# Side chains at a minibinder interface with Spo0A

The target is the sporulation initiation factor Spo0A C-terminal domain-containing protein from Clostridia.

Target sequence: MLSTNTIINEKEEKGKYLFPADQSVKNTEMHTDQLERTVIRFIQKLGIRPNLIGYHLLIKAILMAIKSPNLLKSLTKELYPKIAKDYGKNVKAVERNMRKAIESAYEYDPQRIQSVFYYKVDKPYISEVLSMAVESIRYEL

Starting binder sequence: PLSPEEIKTLRDMVDYLYDALPADDPDAAFIIAALDTPDEEFSEETRDRLRRLYIAALARANQ

Folding the sequences together gives this model.
Amino acid sequence: MLSTNTIINEKEEKGKYLFPADQSVKNTEMHTDQLERTVIRFIQKLGIRPNLIGYHLLIKAILMAIKSPNLLKSLTKELYPKIAKDYGKNVKAVERNMRKAIESAYEYDPQRIQSVFYYKVDKPYISEVLSMAVESIRYEL
Amino acid sequence: PLSPEEIKTLRDMVDYLYDALPADDPDAAFIIAALDTPDEEFSEETRDRLRRLYIAALARANQ
């Protein structure tokens, strides 16, 4: 009469996963790794080349913006300064490297970018790339 | 609507100012934002500010 191990929550939680607060650190690490891979896939889908400094800056920018969407309200006052500090660059260098990475991808194979930006925008602006990435990736997660 | 020649002139001013202004200049953020601004969204106020900054930068360069 000692069947005290009731597997109530594990059997009925298949469609309703709840993360206990005491496991938030482990879930954050797994979520962060999955998030980075998803961001990298998005950037590669656009045809942005990994040998460019802007590739890495764009990935960083997207990761930061997913965590803090308010950074997208003003790239020049919010997002770029934070990235510049982390990379030992100034804001102009951050912007220029990101813009050139997008330009290079568009010039080499515009169809990859056009598959994501349906409305025949020529080269997308940095703000458009960041906003689309955040929207698309938050929907997937 | 701006003519293609007016748009080219404004973009040339933005490019010049981007190169001419130091990164810590209080107007640098405005110039960087202009690179992300579509042509049709260049308000009259933005165009006037670009022209003023451009004229001032040329004056400094000629000293």

All structures and outcomes here are computed predictions, not measurements, and real binding may differ.

## Binder helix 2 and the loop after it

What does Ile32Phe, in helix 2 of the binder, do to the starting design?

Prediction: The modelled interface deteriorates. Ile32 nestles among target Thr76, Tyr80, Val91, Lys92 and Glu95, whereas the phenylalanine design cannot be placed reliably on the target. Both side chains are hydrophobic, so the ring's size or shape is the likely problem. The starting sequence remains the working design.

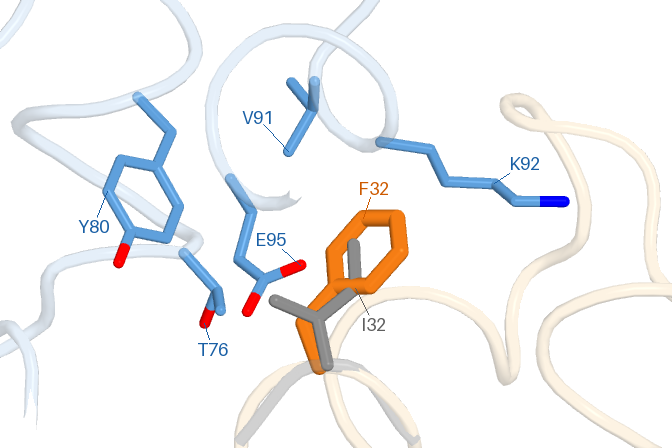
Ile32Phe overlaid on the earlier pose, with the old side chain in gray, the new one in orange, and target Thr76, Tyr80, Val91, Lys92 and Glu95 in blue. These views use one predicted model apiece and draw its polar contacts as dashes; the discussion ignores those that don't recur across predictions.

How does Asp36Ser, further along the same helix, fare?

Prediction: It ranks worse and is set aside. Asp36 lies against target Tyr125 and hydrogen-bonds to the backbone of Ile126 and Ser127 and to the Ser127 side chain. With serine, the binding arrangement becomes uncertain. This shorter, neutral residue probably cannot sustain the same network.

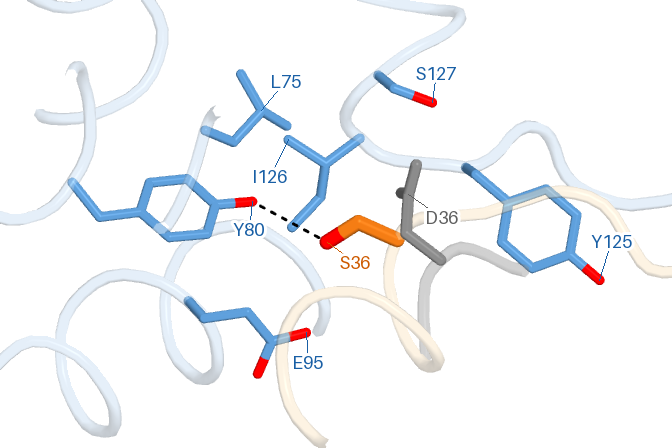
Asp36Ser near target Tyr125, Ile126 and Ser127.

What follows from Ala29Leu, also in helix 2?

Prediction: Predicted affinity increases. Alanine only grazes target Thr76, while leucine packs against both Thr76 and Val91, plausibly covering nonpolar surface that a methyl group cannot reach. Elsewhere, binder Tyr18 gains packing with target Arg96, as does binder Asp36 with target Ser127. Leu29 enters the working design.

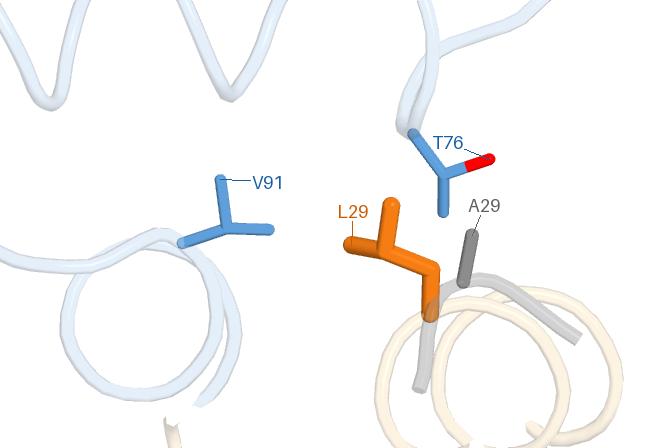
Ala29Leu beside target Thr76 and Val91.

What is the effect of Thr37Leu, in the binder loop after helix 2?

Prediction: The design is inferior by the score, so Thr37 stays. Threonine makes only glancing contact with target Tyr125, yet the leucine design has no dependable placement. The contacts do not explain this result.

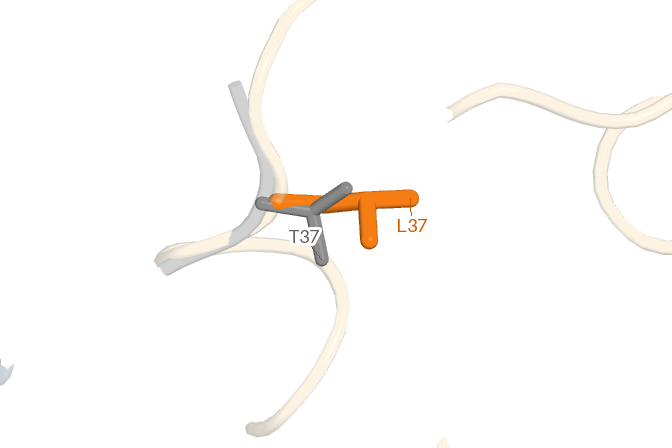
Thr37Leu, with no target residue near enough to be drawn.

## Around target Lys92

How does the design respond to Tyr18Phe, in binder helix 1?

Prediction: The modelled interaction gets much stronger, and Phe18 is carried forward. Like tyrosine, phenylalanine rests against target Lys92 and Arg96 and hydrogen-bonds to Lys92 through its own backbone. It gives up tyrosine's hydrogen bonds to target Glu95 and the Lys92 backbone. Burying a hydroxyl means stripping away its water, and those bonds may not repay that cost.

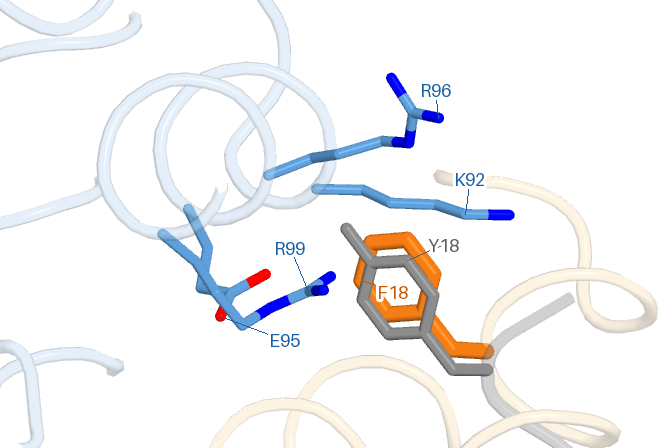
Tyr18Phe among target Lys92, Glu95, Arg96 and Arg99.

What happens with Ala23Arg, in the loop between binder helices 1 and 2?

Prediction: Predicted affinity decreases sharply. Ala23 fits against target Asn90 and Lys92, but arginine leaves the binder without a convincing position. Its long side chain may crowd this close approach, and it would bring positive charge near target Lys92 and Arg96. The working design keeps alanine.

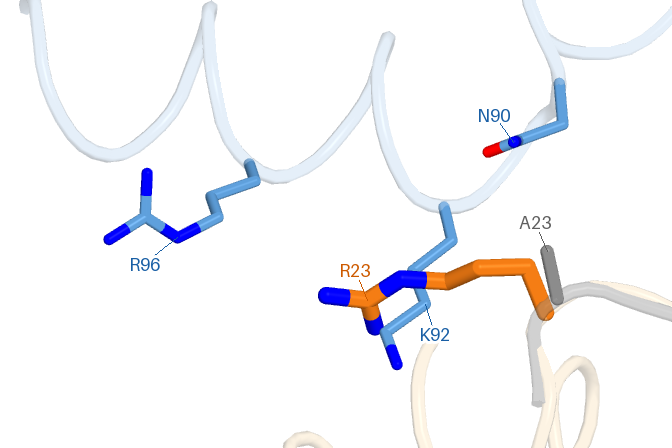
Ala23Arg superimposed on the earlier pose, with target Asn90, Lys92 and Arg96.

Where does Ala28Met, in binder helix 2, place the design?

Prediction: It ranks better, and Met28 joins Leu29 and Phe18 in the working design. Alanine has no consistent contact with the target, while methionine reaches target Lys92, which binder Ile32 stops packing against. Lysine has a hydrocarbon stem below its charged tip, and a flexible nonpolar side chain may suit that surface.

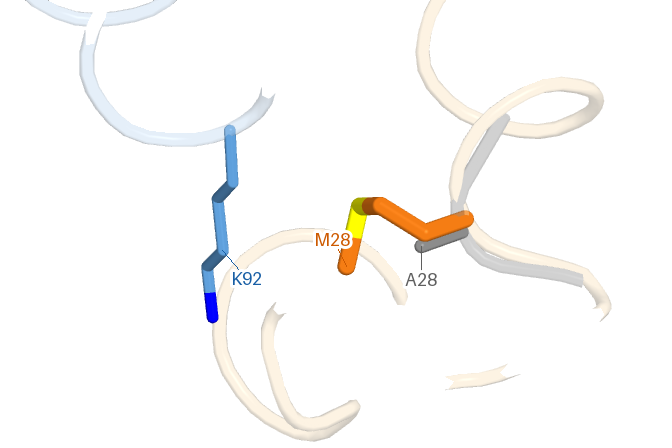
Ala28Met next to target Lys92.

## Target Tyr125 and the helix that follows

What does the binder substitution Asp36Asn do?

Prediction: The modelled interface deteriorates greatly, and Asp36 is retained. Asparagine keeps the packing with target Tyr125 and the hydrogen bond to the Ser127 side chain. It loses the packing with Ser127 and the bonds to the backbone of Ile126 and Ser127. These target residues begin a helix, where free backbone NH groups often favor a negative charge, so a neutral amide is probably a poor stand-in despite its similar shape.

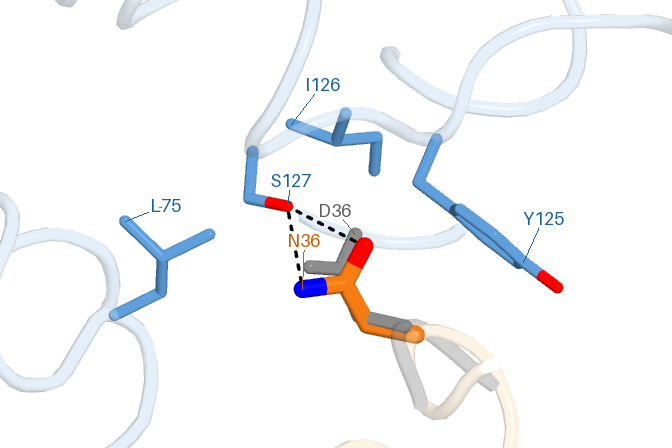
Asp36Asn with target Leu75, Tyr125, Ile126 and Ser127.

How does Asp36Leu compare with the working design?

Prediction: It is far inferior by the score and is dropped. Aspartate's bonds to target Ile126 and Ser127 give way to a poorly defined complex. Leucine branches much as aspartate does, but its side chain cannot accept hydrogen bonds, which suggests that filling the space is insufficient.

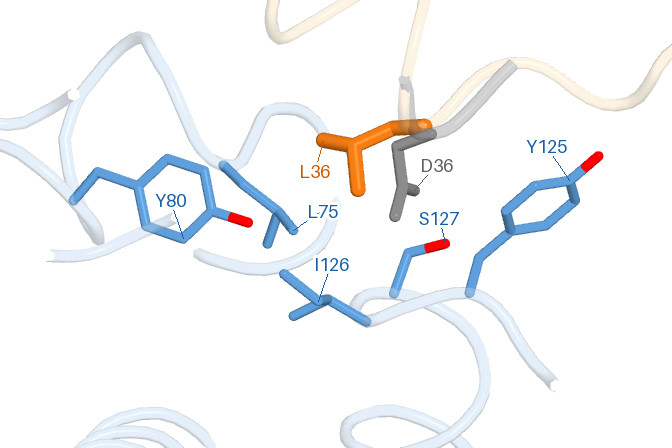
Asp36Leu laid over the earlier pose, near target Leu75, Tyr80, Tyr125, Ile126 and Ser127.

What comes of Asp36Phe?

Prediction: The modelled interaction gets much weaker, so aspartate stays. An aromatic ring could in principle pack against target Tyr125, as aspartate does, but no trustworthy arrangement emerges. Serine, asparagine, leucine and phenylalanine vary in size and polarity, and the missing carboxylate is the simplest explanation that covers them all.

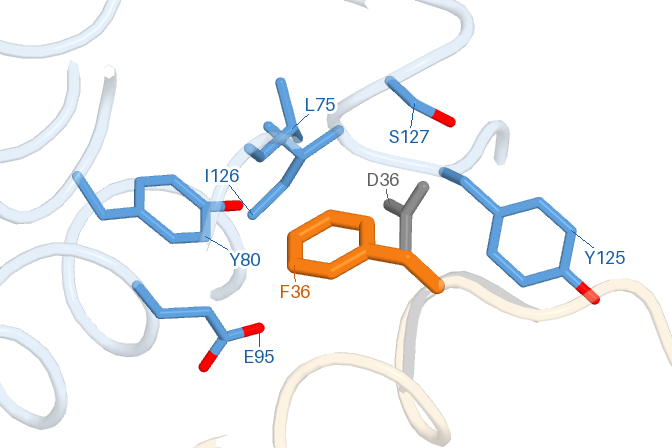
Asp36Phe on the earlier pose, with target residues including Tyr80, Tyr125, Ile126 and Ser127.

How does Arg11Trp, in binder helix 1, affect the ranking?

Prediction: The design ranks far worse and is not kept. Arg11 hydrogen-bonds to target Tyr125, and with tryptophan the binder's position is in doubt. A rigid, bulky ring probably cannot reproduce the reach of arginine's flexible chain and polar tip.

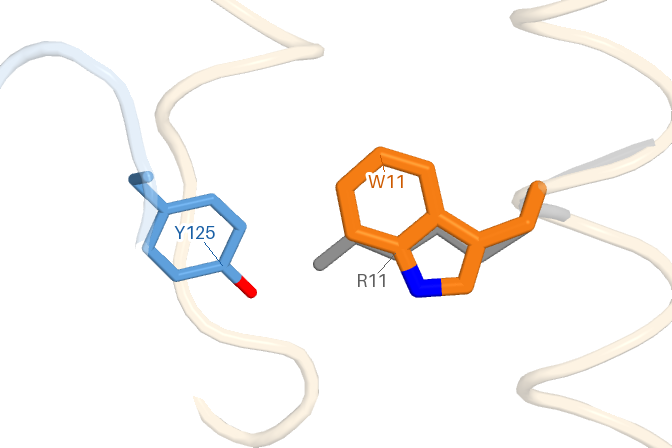
Arg11Trp overlaid on the earlier pose beside target Tyr125.

## The target face from Asn90 to Arg99

What results from Phe18Arg, in binder helix 1?

Prediction: Predicted affinity decreases steeply, and Phe18 remains. The phenyl ring lies along target Lys92 and Arg96, while the arginine design finds no reliable fit. Although target Glu95 is nearby as a possible partner, losing the ring and adding positive charge beside those basic residues probably outweighs any attraction.

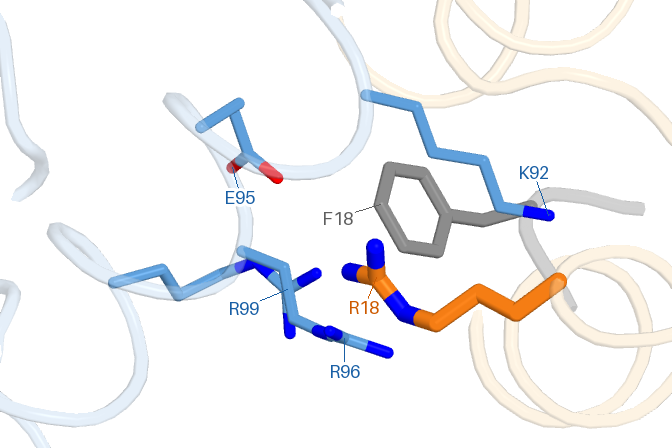
Phe18Arg placed on the earlier pose, with target Lys92, Glu95, Arg96 and Arg99.

What does Ile32Glu, in binder helix 2, do to the interface?

Prediction: The modelled interface deteriorates severely, so Ile32 is kept. In the working design, isoleucine contacts target Thr76, Tyr80, Val91 and Glu95. The glutamate design cannot be positioned with any certainty, plausibly because it would bury a negative charge against largely nonpolar surface and near Glu95. Together with the phenylalanine result, this suggests that both shape and hydrophobicity matter here.

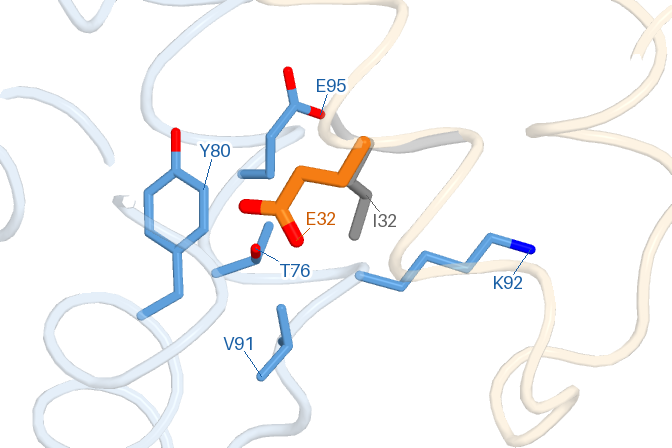
Ile32Glu superimposed on the earlier pose among target Thr76, Tyr80, Val91, Lys92 and Glu95.

How does Phe18Tyr fare now that the binder carries Met28?

Prediction: It ranks far worse, and the working design is unchanged. The hydrogen bonds to target Glu95 and the Lys92 backbone return, but the ring no longer packs against Arg96. Binder Ala23 also loses contact with target Asn90, while binder Ile32 regains target Lys92. Phenylalanine is preferred with or without Met28, so the hydroxyl seems to be a liability despite the bonds it forms.

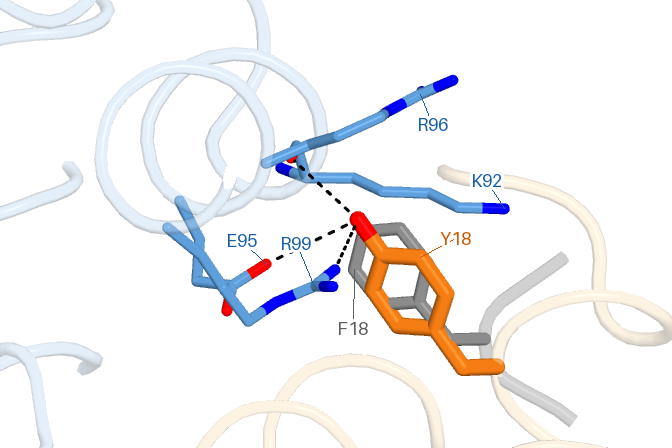
Phe18Tyr alongside target Lys92, Glu95, Arg96 and Arg99.

What is the outcome of Ala23Leu, in the loop after binder helix 1?

Prediction: The design is far inferior by the score and is discarded. Alanine's packing against target Asn90 and Lys92 is replaced by an uncertain binding arrangement. Because uncharged leucine and charged arginine both fare so poorly, limited room is a likelier shared cause than charge.

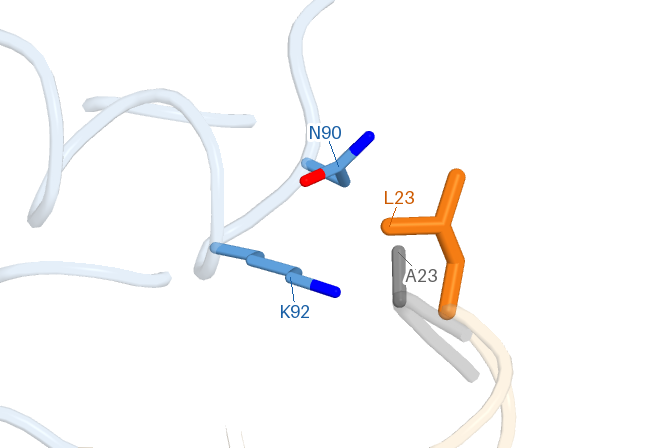
Ala23Leu near target Asn90 and Lys92.

What changes with Leu35Gln, in binder helix 2?

Prediction: The modelled interaction becomes much weaker, and Leu35 stays. Leucine only brushes target Glu95, Arg99 and Tyr125, whereas glutamine packs against Glu95, so the target contacts do not account for the loss. One possibility is that leucine supports the packing of the binder's own helices.

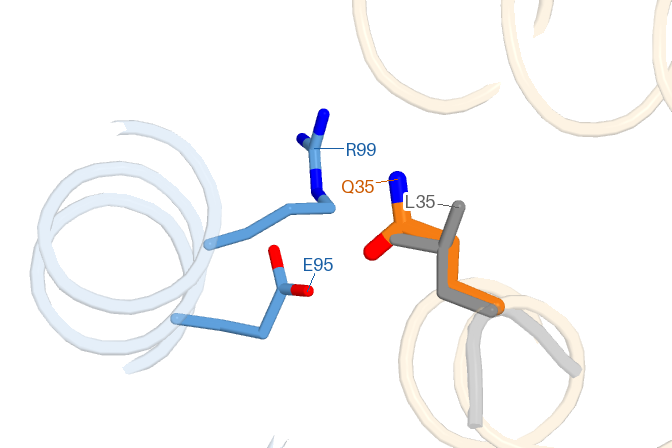
Leu35Gln with target Glu95 and Arg99.

## The interface as a whole

The best design overall carries Tyr18Phe/Ala28Met/Ala29Leu and ranks far better than the starting design. Its interface is predicted with confidence.

Final binder sequence: PLSPEEIKTLRDMVDYLFDALPADDPDMLFIIAALDTPDEEFSEETRDRLRRLYIAALARANQ

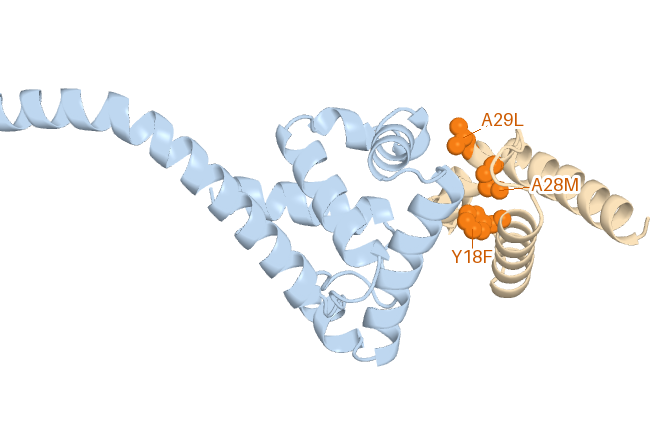
The final complex, with the target in pale blue, the binder in pale orange, and the Tyr18Phe/Ala28Met/Ala29Leu side chains as orange spheres.

The predictions favor a binder with a closely fitted nonpolar face. Phe18 lies against target Lys92 and Arg96, and the flexible Met28 also reaches Lys92. Binder Leu29 and Ile32 cover target Thr76 and Val91, with Ile32 extending to target Tyr80 and Glu95. In the binder loop, a small Ala23 is preferred beside target Asn90 and Lys92, and the backbone of binder Leu21 hydrogen-bonds to that lysine.

Around target Tyr125, the predictions favor specific polar side chains. Binder Asp36 offers a carboxylate to the helix start at target Ile126 and Ser127, while binder Arg11 hydrogen-bonds to Tyr125 and binder Pro38 rests against it.

On the binder, the predictions disfavor a hydroxyl or positive charge at position 18, bulk at 23, an aromatic ring or negative charge at 32, tryptophan at 11, and loss of the carboxylate at 36. They also favor keeping Leu35 and Thr37, even though both make little contact with the target.